# Mutating an antibody against an Amycolatopsis nuclease family protein

Let's begin with the surface our antibody covers. It is mostly loops, with some strand residues and a short stretch of helix, and it mixes charged side chains with glycines and alanines that leave the backbone accessible. It belongs to a PD-(D/E)XK nuclease family protein from Amycolatopsis, of which we may be seeing just one domain.

Here is the target: MTAGTAATADAITGLLTGYTFTWTNEGELAGQLAAVLSAAGIDVRREARLGPRCRIDLLTGRVGIEVKVKGTAEDVARQLQRYAATGAVDELVLATTRAAHRDMPAELGGVPVTVAYLVHLA

And here is the starting antibody Fv: VH: QVQLQQPGAEVVKPGASVRLSCKASGYTLTSPWMNWVKQRPGQGLEWIGNINLRDGVTNHNEKFKSKATLTADTSSSTAYMQLSSLTSDDSAVYYCARPYRGPYGFPYWGQGTTLTVSS VL: DVQMTQSPASLSVSVGETVTITCRASENIGNALAWYQQKQGKSPQLLVYAASKLEAGVPSRFSGSGSGTQYSLKINSLQSEDFGSYYCQHDEYPPYTFGSGTKLEIK

Co-folded model of the target and the binder:
Amino acid sequence: MTAGTAATADAITGLLTGYTFTWTNEGELAGQLAAVLSAAGIDVRREARLGPRCRIDLLTGRVGIEVKVKGTAEDVARQLQRYAATGAVDELVLATTRAAHRDMPAELGGVPVTVAYLVHLA
Amino acid sequence: QVQLQQPGAEVVKPGASVRLSCKASGYTLTSPWMNWVKQRPGQGLEWIGNINLRDGVTNHNEKFKSKATLTADTSSSTAYMQLSSLTSDDSAVYYCARPYRGPYGFPYWGQGTTLTVSS
Amino acid sequence: DVQMTQSPASLSVSVGETVTITCRASENIGNALAWYQQKQGKSPQLLVYAASKLEAGVPSRFSGSGSGTQYSLKINSLQSEDFGSYYCQHDEYPPYTFGSGTKLEIK
């Protein structure tokens, strides 16, 4: 890890997109992502709080990672915007299996958004 | 190399308002959040709130929600905090503080502005 | 909001002694805890982040530990430059509350 910082969104995205995954639900996929990050020496917290009633799938430092296997791009964008507004994150990564999510805006609520498009292992 | 520049001192009368500034420099691809912290003489640190320098979204400690108004000028990377209806309880050092590229905690602090509310 | 209870409020100790300062969070905050040192008239300086990781340039005689709701900062073999005030801070999500502080003074 860099001194005094967690891994960047770009580093996380580069790492995750180098793998293929299998899943039946978002929880399983999030577990696989956490395992990949942990094996790379990146401290990650699952189901991390961003507020009293606001949780994100994975958090490392102030980089939030939300895992999606379904949902409209519009609903996902609204969810990410709520996360951005909490003040608890500096960057967001959308780890998604949906091609429709790849065109997510590069910034939501003043927070950069990076898309990690995940590929299924047949 | 990140620098947070604050004026050293401000003296104001009770009942007035004051706007404190914090200018960030040497800072790219880092956290958009600027944090403000109060410290009364001989007392501990209190988190006031933060502001996103890109879009002006704020979060406040509830204690300071009516006292402190946070704004920002995104073009100059400058955060402002206006304190209203000043009393002697507002006499304090006010710091701005900021993470470097998503760290836990605040590795970067301004030198603080000493506000004196004096009749 | 998460409340941080820090103890002791002050310590009077001699150079060479070992000191432990504690913080208790009102809720589980995992490793989202930082420790700061503040010298008289100066800005706070980050010592420890993520409960146990030392900020660059911080001497190895400092160490942080704990998780969940209980955390400690330990200073082994105190040096004269270590006197000042110490604060813990919850940094999971706003509000980022501080402990009340510990003033470390020369005996």
């Amino acid at each position: 890890m860099t001194a005094g910082t967690a891994a960047t969104a770009d580093a996380i995205t580069g790492l995750l997109t180098g793998y293929t995954f299998t899943w039946t639900n978002e929880g399983e996929l999030a577990g696989q992502l956490a395992a990949v990050l942990s094996a790379a020496g990146i401290d990650v917290r699952r189901e991390a709080r961003l507020g009293p009633r606001c949780r994100i799938d994975l958090l490392t430092g102030r980089v939030g990672i939300e895992v999606k296997v379904k949902g409209t791009a519009e609903d996902v964008a609204r969810q990410l915007q709520r996360y951005a507004a909490t003040g608890a994150v500096d960057e967001l990564v959308l780890a998604t299996t949906r091609a429709a999510h790849r065109d997510m805006p590069a910034e939501l609520g003043g927070v950069p958004v990076t898309v990690a498009y995940l590929v299924h292992l047949a | 190399q990140v620098q947070l520049q604050q004026p050293g001192a401000e003296v104001v009368k009770p009942g007035a308002s004051v706007r404190l500034s914090c200018k960030a420099s040497g800072y790219t691809l880092t956290s958009p959040w600027m944090n403000w912290v109060k410290q009364r003489p001989g007392q501990g640190l209190e988190w006031i709130g933060n502001i996103n320098l890109r879009d002006g979204v704020t979060n406040h400690n509830e204690k300071f929600k009516s006292k402190a108004t946070l704004t920002a000028d995104t073009s100059s990377s400058t955060a402002y905090m206006q304190l209203s209806s000043l009393t002697s309880d507002d006499s304090a050092v006010y710091y701005c503080a900021r993470p470097y590229r998503g760290p836990y905690g605040f590795p970067y602090w301004g030198q603080g502005t000493t506000l004196t509310v004096s009749s | 909001d998460v409340q941080m209870t820090q103890s002791p409020a002050s310590l009077s100790v001699s150079v060479g002694e070992t000191v432990t300062i504690t913080c208790r969070a009102s809720e589980n905050i995992g490793n989202a805890l930082a420790w700061y040192q503040q010298k008289q008239g100066k800005s706070p300086q980050l010592l420890v982040y993520a409960a146990s990781k030392l900020e660059a340039g911080v001497p190895s005689r400092f160490s942080g530990s704990g998780s969940g709701t209980q955390y400690s900062l330990k200073i082994n073999s105190l040096q004269s430059e270590d006197f000042g005030s110490y604060y813990c801070q919850h940094d999971e999500y706003p509000p980022y509350t501080f402990g009340s502080g510990t003033k470390l003074e020369i005996k």

Every structure here is a computer model, so take each effect on binding as a prediction. Numbering runs sequentially along each chain, with no antibody scheme. We compare each variant with the baseline, meaning the best design so far.

## Light-chain Ile29 to Arg and Tyr93 to Arg

Against the target, this double variant is predicted to perform far worse than the baseline. Light-chain Ile29, in CDR-L1, only grazes target Arg45 and Arg49. Light-chain Tyr93, in CDR-L3, hydrogen-bonds to Arg49 and lies along the target from Arg49 to Pro52.

The variant has no dependable bound structure. Two new positive charges near target arginines could be repelled, and a ring is lost as well, but we cannot separate the mutations. We keep neither.

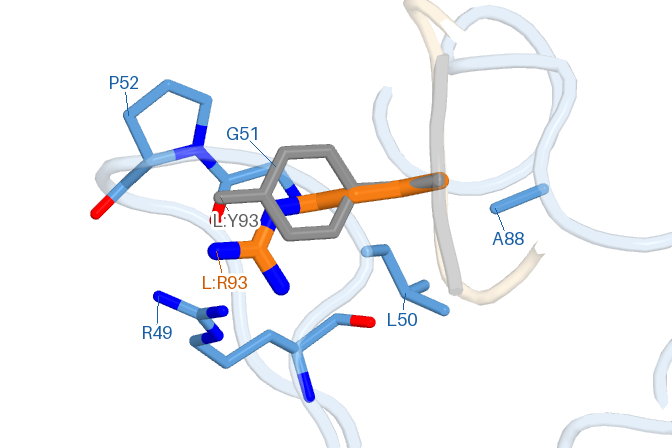
Light-chain Tyr93 to Arg, overlaid on the baseline pose near target Arg49 to Pro52, with the old side chain gray, the new one orange and target residues blue. In every panel, a dashed line is a polar contact in that particular model; some don't hold up in repeat predictions, and the text doesn't count them.

## Heavy-chain Asp55 to Ile

The predicted outcome of Asp55 to Ile is a large loss of binding. In CDR-H2, the aspartate rests against target Gly109 and Gly110 and hydrogen-bonds to the Gly110 backbone. With isoleucine, the model cannot place the antibody reliably. Perhaps a greasy side chain that branches close to its own backbone sits poorly against this glycine turn. The baseline stands.

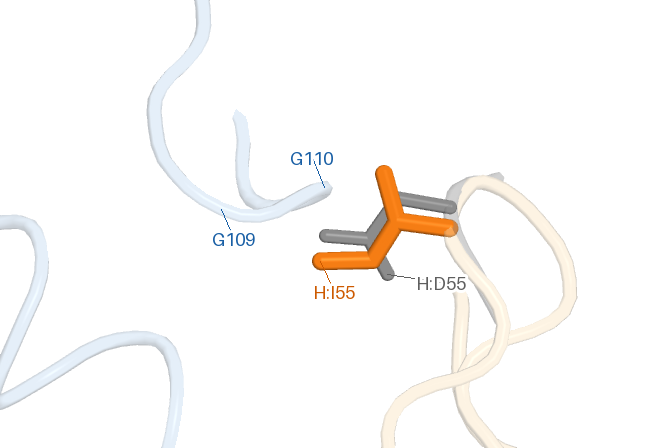
Heavy-chain Asp55 to Ile, beside target Gly109 and Gly110.

## Light-chain Tyr93 to Gly

The Tyr93 to Gly variant is expected to bind much less strongly. Glycine removes the whole side chain that covers target Arg49, Leu50, Gly51 and Pro52, and no convincing complex emerges. This mutation comes alone, so we can say that the position matters, presumably through its broad contact, though glycine may also loosen the loop. We keep the tyrosine.

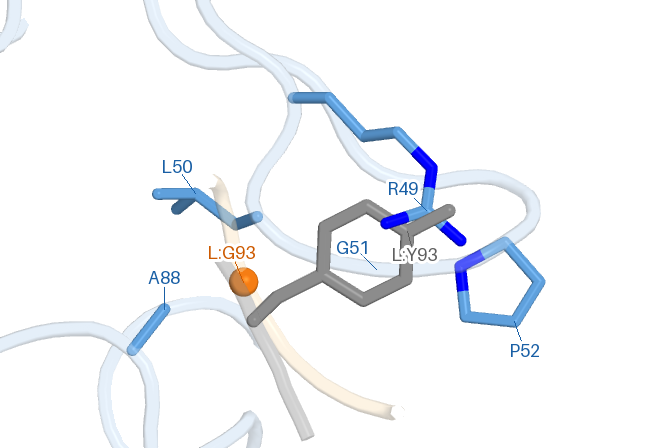
Light-chain Tyr93 to Gly, with target Arg49 to Pro52 and Ala88.

## Heavy-chain Tyr104 to Asp

We mark Tyr104 to Asp as predicted to be a much worse binder. The tyrosine, in CDR-H3, leans on target Gly61, while the aspartate variant finds no trustworthy binding position. Aspartate may be too short to reach that surface, and its charge would be unwelcome near backbone carbonyl oxygens. We set it aside.

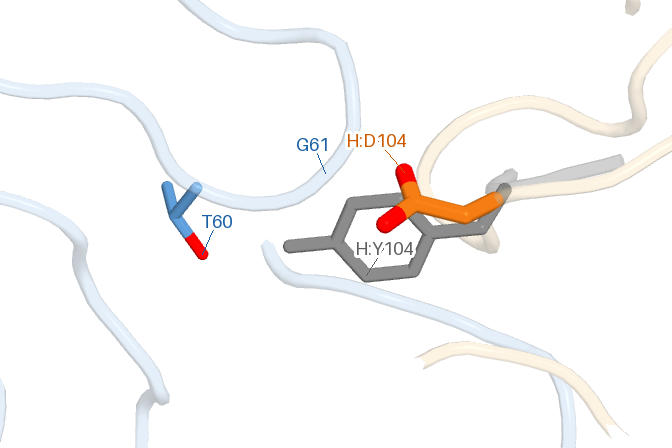
Heavy-chain Tyr104 to Asp, near target Thr60 and Gly61.

## Light-chain Tyr49 to Met

In the prediction, the Tyr49 to Met variant performs on par with the baseline. This framework tyrosine just brushes target Gly4, and methionine settles against Ala3 instead. Trading one small contact for another near the target's N-terminus seems to matter little, so the baseline is unchanged.

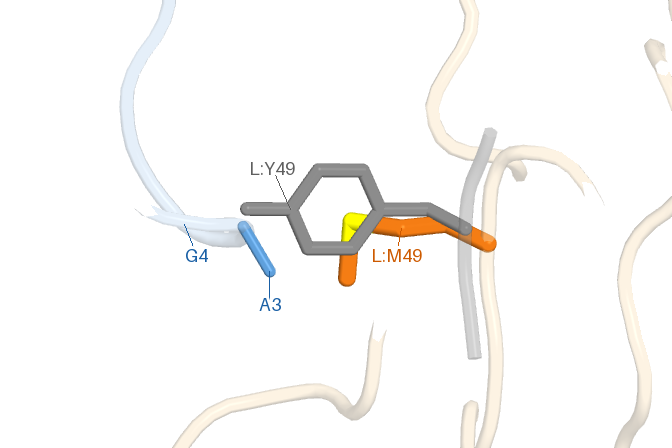
Light-chain Tyr49 to Met, next to target Ala3 and Gly4.

## Heavy-chain Arg54 to Gly

For Arg54 to Gly, the computed outcome is a steep loss of binding. This CDR-H2 arginine does two jobs: it forms a salt bridge with target Glu107, and it lies against Gly110 and Pro112. Glycine offers neither the charge nor the reach, which plausibly explains why the variant has no reliable pose. Arginine stays.

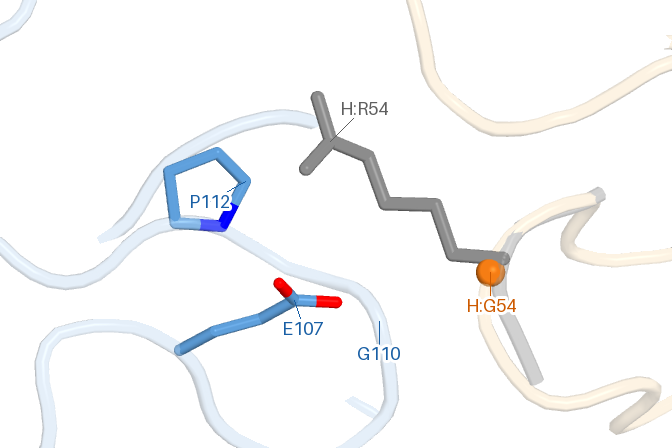
Heavy-chain Arg54 to Gly, with target Glu107, Gly110 and Pro112.

## Heavy-chain Gly102 to Val

The Gly102 to Val variant is predicted to bind far more weakly. Here CDR-H3 comes close enough to make a backbone-to-backbone hydrogen bond with target Arg62. With valine, the bound arrangement becomes uncertain. Valine still has the backbone atoms for that bond, so I suspect that its side chain crowds the approach or disfavors the loop's shape. We keep glycine.

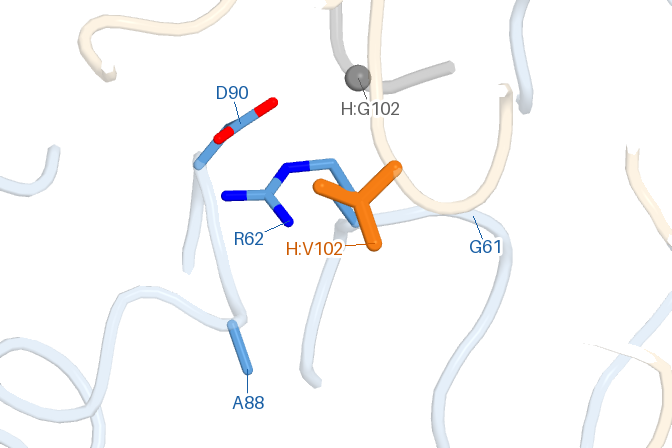
Heavy-chain Gly102 to Val, overlaid on the baseline pose among target Gly61, Arg62, Ala88 and Asp90.

## Heavy-chain Trp33 to Tyr

Our note on Trp33 to Tyr reads: expected to be a far poorer binder. The CDR-H1 tryptophan covers target Gly87 and hydrogen-bonds to the backbone of Val89. Tyrosine is also aromatic and can also donate a hydrogen bond, yet it yields no credible complex. The likely lesson is geometry, since its ring is smaller and its donor sits in a different place. Tryptophan remains.

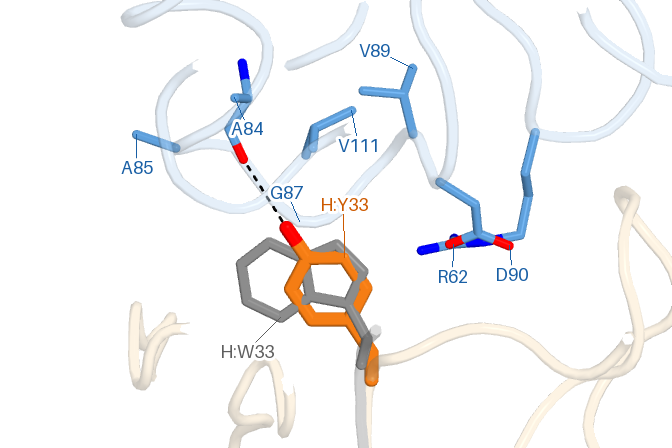
Heavy-chain Trp33 to Tyr, near target Gly87, Val89 and Asp90.

## Light-chain Glu92 to Asp and Tyr93 to Phe

This variant is expected to perform far worse than the baseline. Light-chain Glu92 forms salt bridges with both target Arg45 and Arg49, while its neighbor Tyr93 hydrogen-bonds to Arg49.

Both mutations look mild, one shortening the acid and the other removing a hydroxyl, but together they leave the model unsure how the antibody docks. Aspartate may fall short of the arginines, although the pair does not isolate that effect. Neither goes forward.

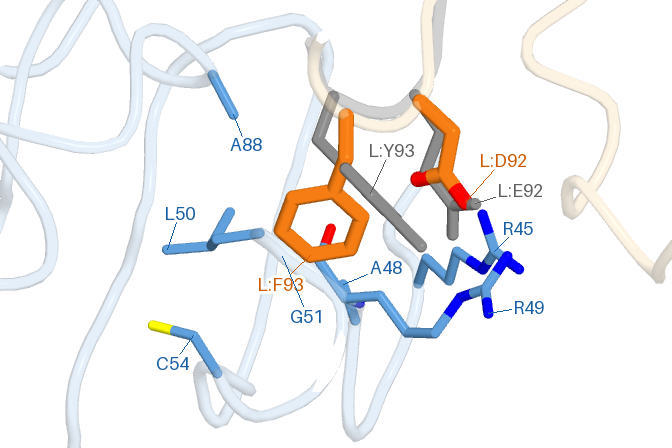
Light-chain Glu92 to Asp and Tyr93 to Phe, overlaid on the baseline pose near target Arg45, Arg49, Leu50 and Gly51.

## Heavy-chain Asp55 to Lys

The modeled outcome of Asp55 to Lys is a gain in binding. Lysine still lies against target Gly109 and Gly110, but gives up the aspartate's hydrogen bond. Elsewhere, light-chain Tyr49 picks up contact with target Ala3, and light-chain Tyr93 loses its hydrogen bond to Arg49.

Those contacts don't clearly explain the gain. Unlike isoleucine, lysine is flexible and polar at its tip, and unlike aspartate, it could complement nearby target Glu107, although no salt bridge appears. This variant becomes the baseline.

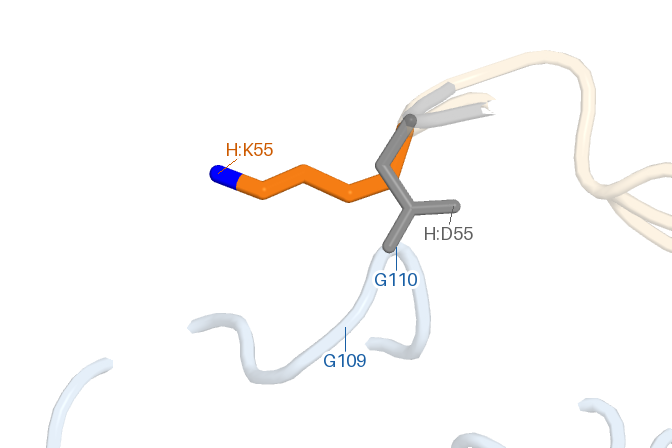
Heavy-chain Asp55 to Lys, beside target Gly109 and Gly110.

## Heavy-chain Tyr104 to Arg

The Tyr104 to Arg variant is predicted to bind more strongly. Where tyrosine simply rests on target Gly61, arginine adds a hydrogen bond to that residue's backbone and also contacts Arg62. Meanwhile, heavy-chain Pro103 shifts from target Ala3 to Ala6, and light-chain Tyr49 lets go of Ala3.

Compare the three residues we have seen at this position. Tyrosine has reach, arginine has reach plus several hydrogen-bond donors, and aspartate has neither, which may account for their order. We carry arginine forward alongside heavy-chain Lys55.

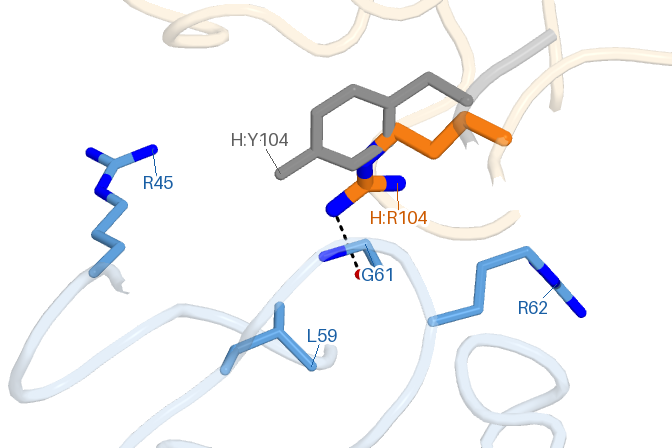
Heavy-chain Tyr104 to Arg, with target Leu59, Gly61 and Arg62.

## Light-chain Glu92 to Gly and Tyr93 to Phe

We put this variant down as predicted to be a worse binder. Glycine gives up the salt bridges to target Arg45 and Arg49 and only skims Ala88. Phenylalanine keeps contact from Arg49 to Gly51 but misses Pro52, and light-chain Asn28 loses its backbone hydrogen bond to Arg49.

The missing acid is a natural suspect, but both variants that replace Glu92 also carry phenylalanine, so we cannot assign the blame. The baseline holds.

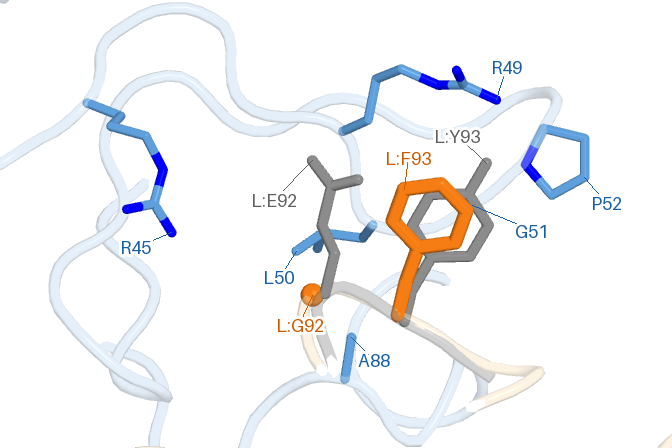
Light-chain Glu92 to Gly and Tyr93 to Phe, near target Arg45 and Arg49 to Pro52.

## Heavy-chain Pro103 to Tyr and light-chain Gly30 to Tyr

Against the target, this variant is predicted to outperform the baseline. Heavy-chain Tyr103 keeps the proline's contact with target Ala6 and adds a hydrogen bond to its backbone. Light-chain Gly30, in CDR-L1, hardly reaches target Arg45, whereas Tyr30 lies against it.

Tyrosine can offer a polar partner to exposed backbone and a flat face to arginine, so either mutation, or both, could be responsible. We adopt them together.

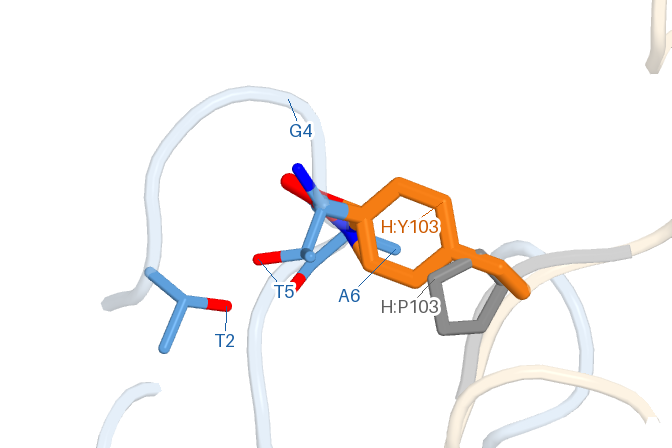
Heavy-chain Pro103 to Tyr, alongside target Thr2, Gly4, Thr5 and Ala6.

## Light-chain Ile29 to Leu

The expected outcome of Ile29 to Leu is no real change in binding. On this baseline, neither residue makes a lasting contact with the target, and their similar size and greasiness probably let either support the loop. We keep isoleucine.

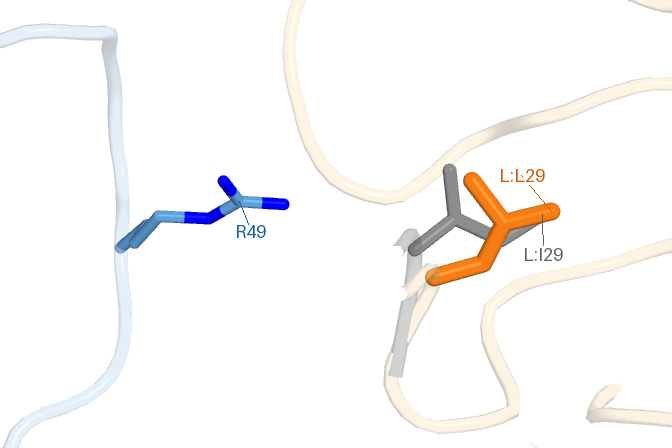
Light-chain Ile29 to Leu, with target Arg49.

## What this target wants

Our best design combines heavy-chain Asp55 to Lys, Pro103 to Tyr and Tyr104 to Arg with light-chain Gly30 to Tyr. It is predicted to bind far better than the starting antibody, and its interface is modeled with confidence.

Here is its sequence: VH: QVQLQQPGAEVVKPGASVRLSCKASGYTLTSPWMNWVKQRPGQGLEWIGNINLRKGVTNHNEKFKSKATLTADTSSSTAYMQLSSLTSDDSAVYYCARPYRGYRGFPYWGQGTTLTVSS VL: DVQMTQSPASLSVSVGETVTITCRASENIYNALAWYQQKQGKSPQLLVYAASKLEAGVPSRFSGSGSGTQYSLKINSLQSEDFGSYYCQHDEYPPYTFGSGTKLEIK

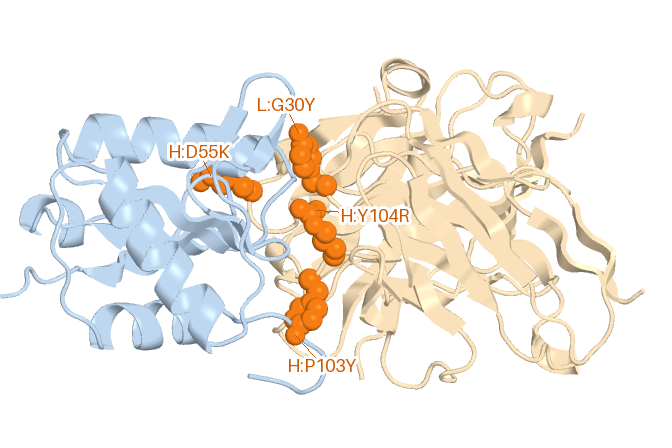
The whole final complex, with the target pale blue, the antibody pale orange and the side chains that differ from the start as orange spheres.

On the heavy chain, the predictions favor keeping three anchors: the large ring and donor of Trp33 at target Gly87 and Val89, the long, positive Arg54 at Glu107, and the tiny Gly102 at Arg62. They also favor long, basic side chains at heavy-chain positions 55 and 104, facing target Gly109 and Gly61. The hydrogen bond from Arg104 is absent in the final model, so it is not a secure explanation.

On the light chain, they favor keeping Glu92 and Tyr93 together, an acid for target Arg45 and Arg49 beside a ring along Arg49 to Pro52. Tyrosines at light-chain 30 and heavy-chain 103 are favored as a pair, while light-chain 29 tolerates leucine and light-chain 49 tolerates methionine.

Finally, the predictions argue against trimming the anchors, crowding heavy-chain Gly102, placing isoleucine at heavy-chain 55 or aspartate at 104, and putting arginines at both light-chain 29 and 93, close to the target's own positive charges.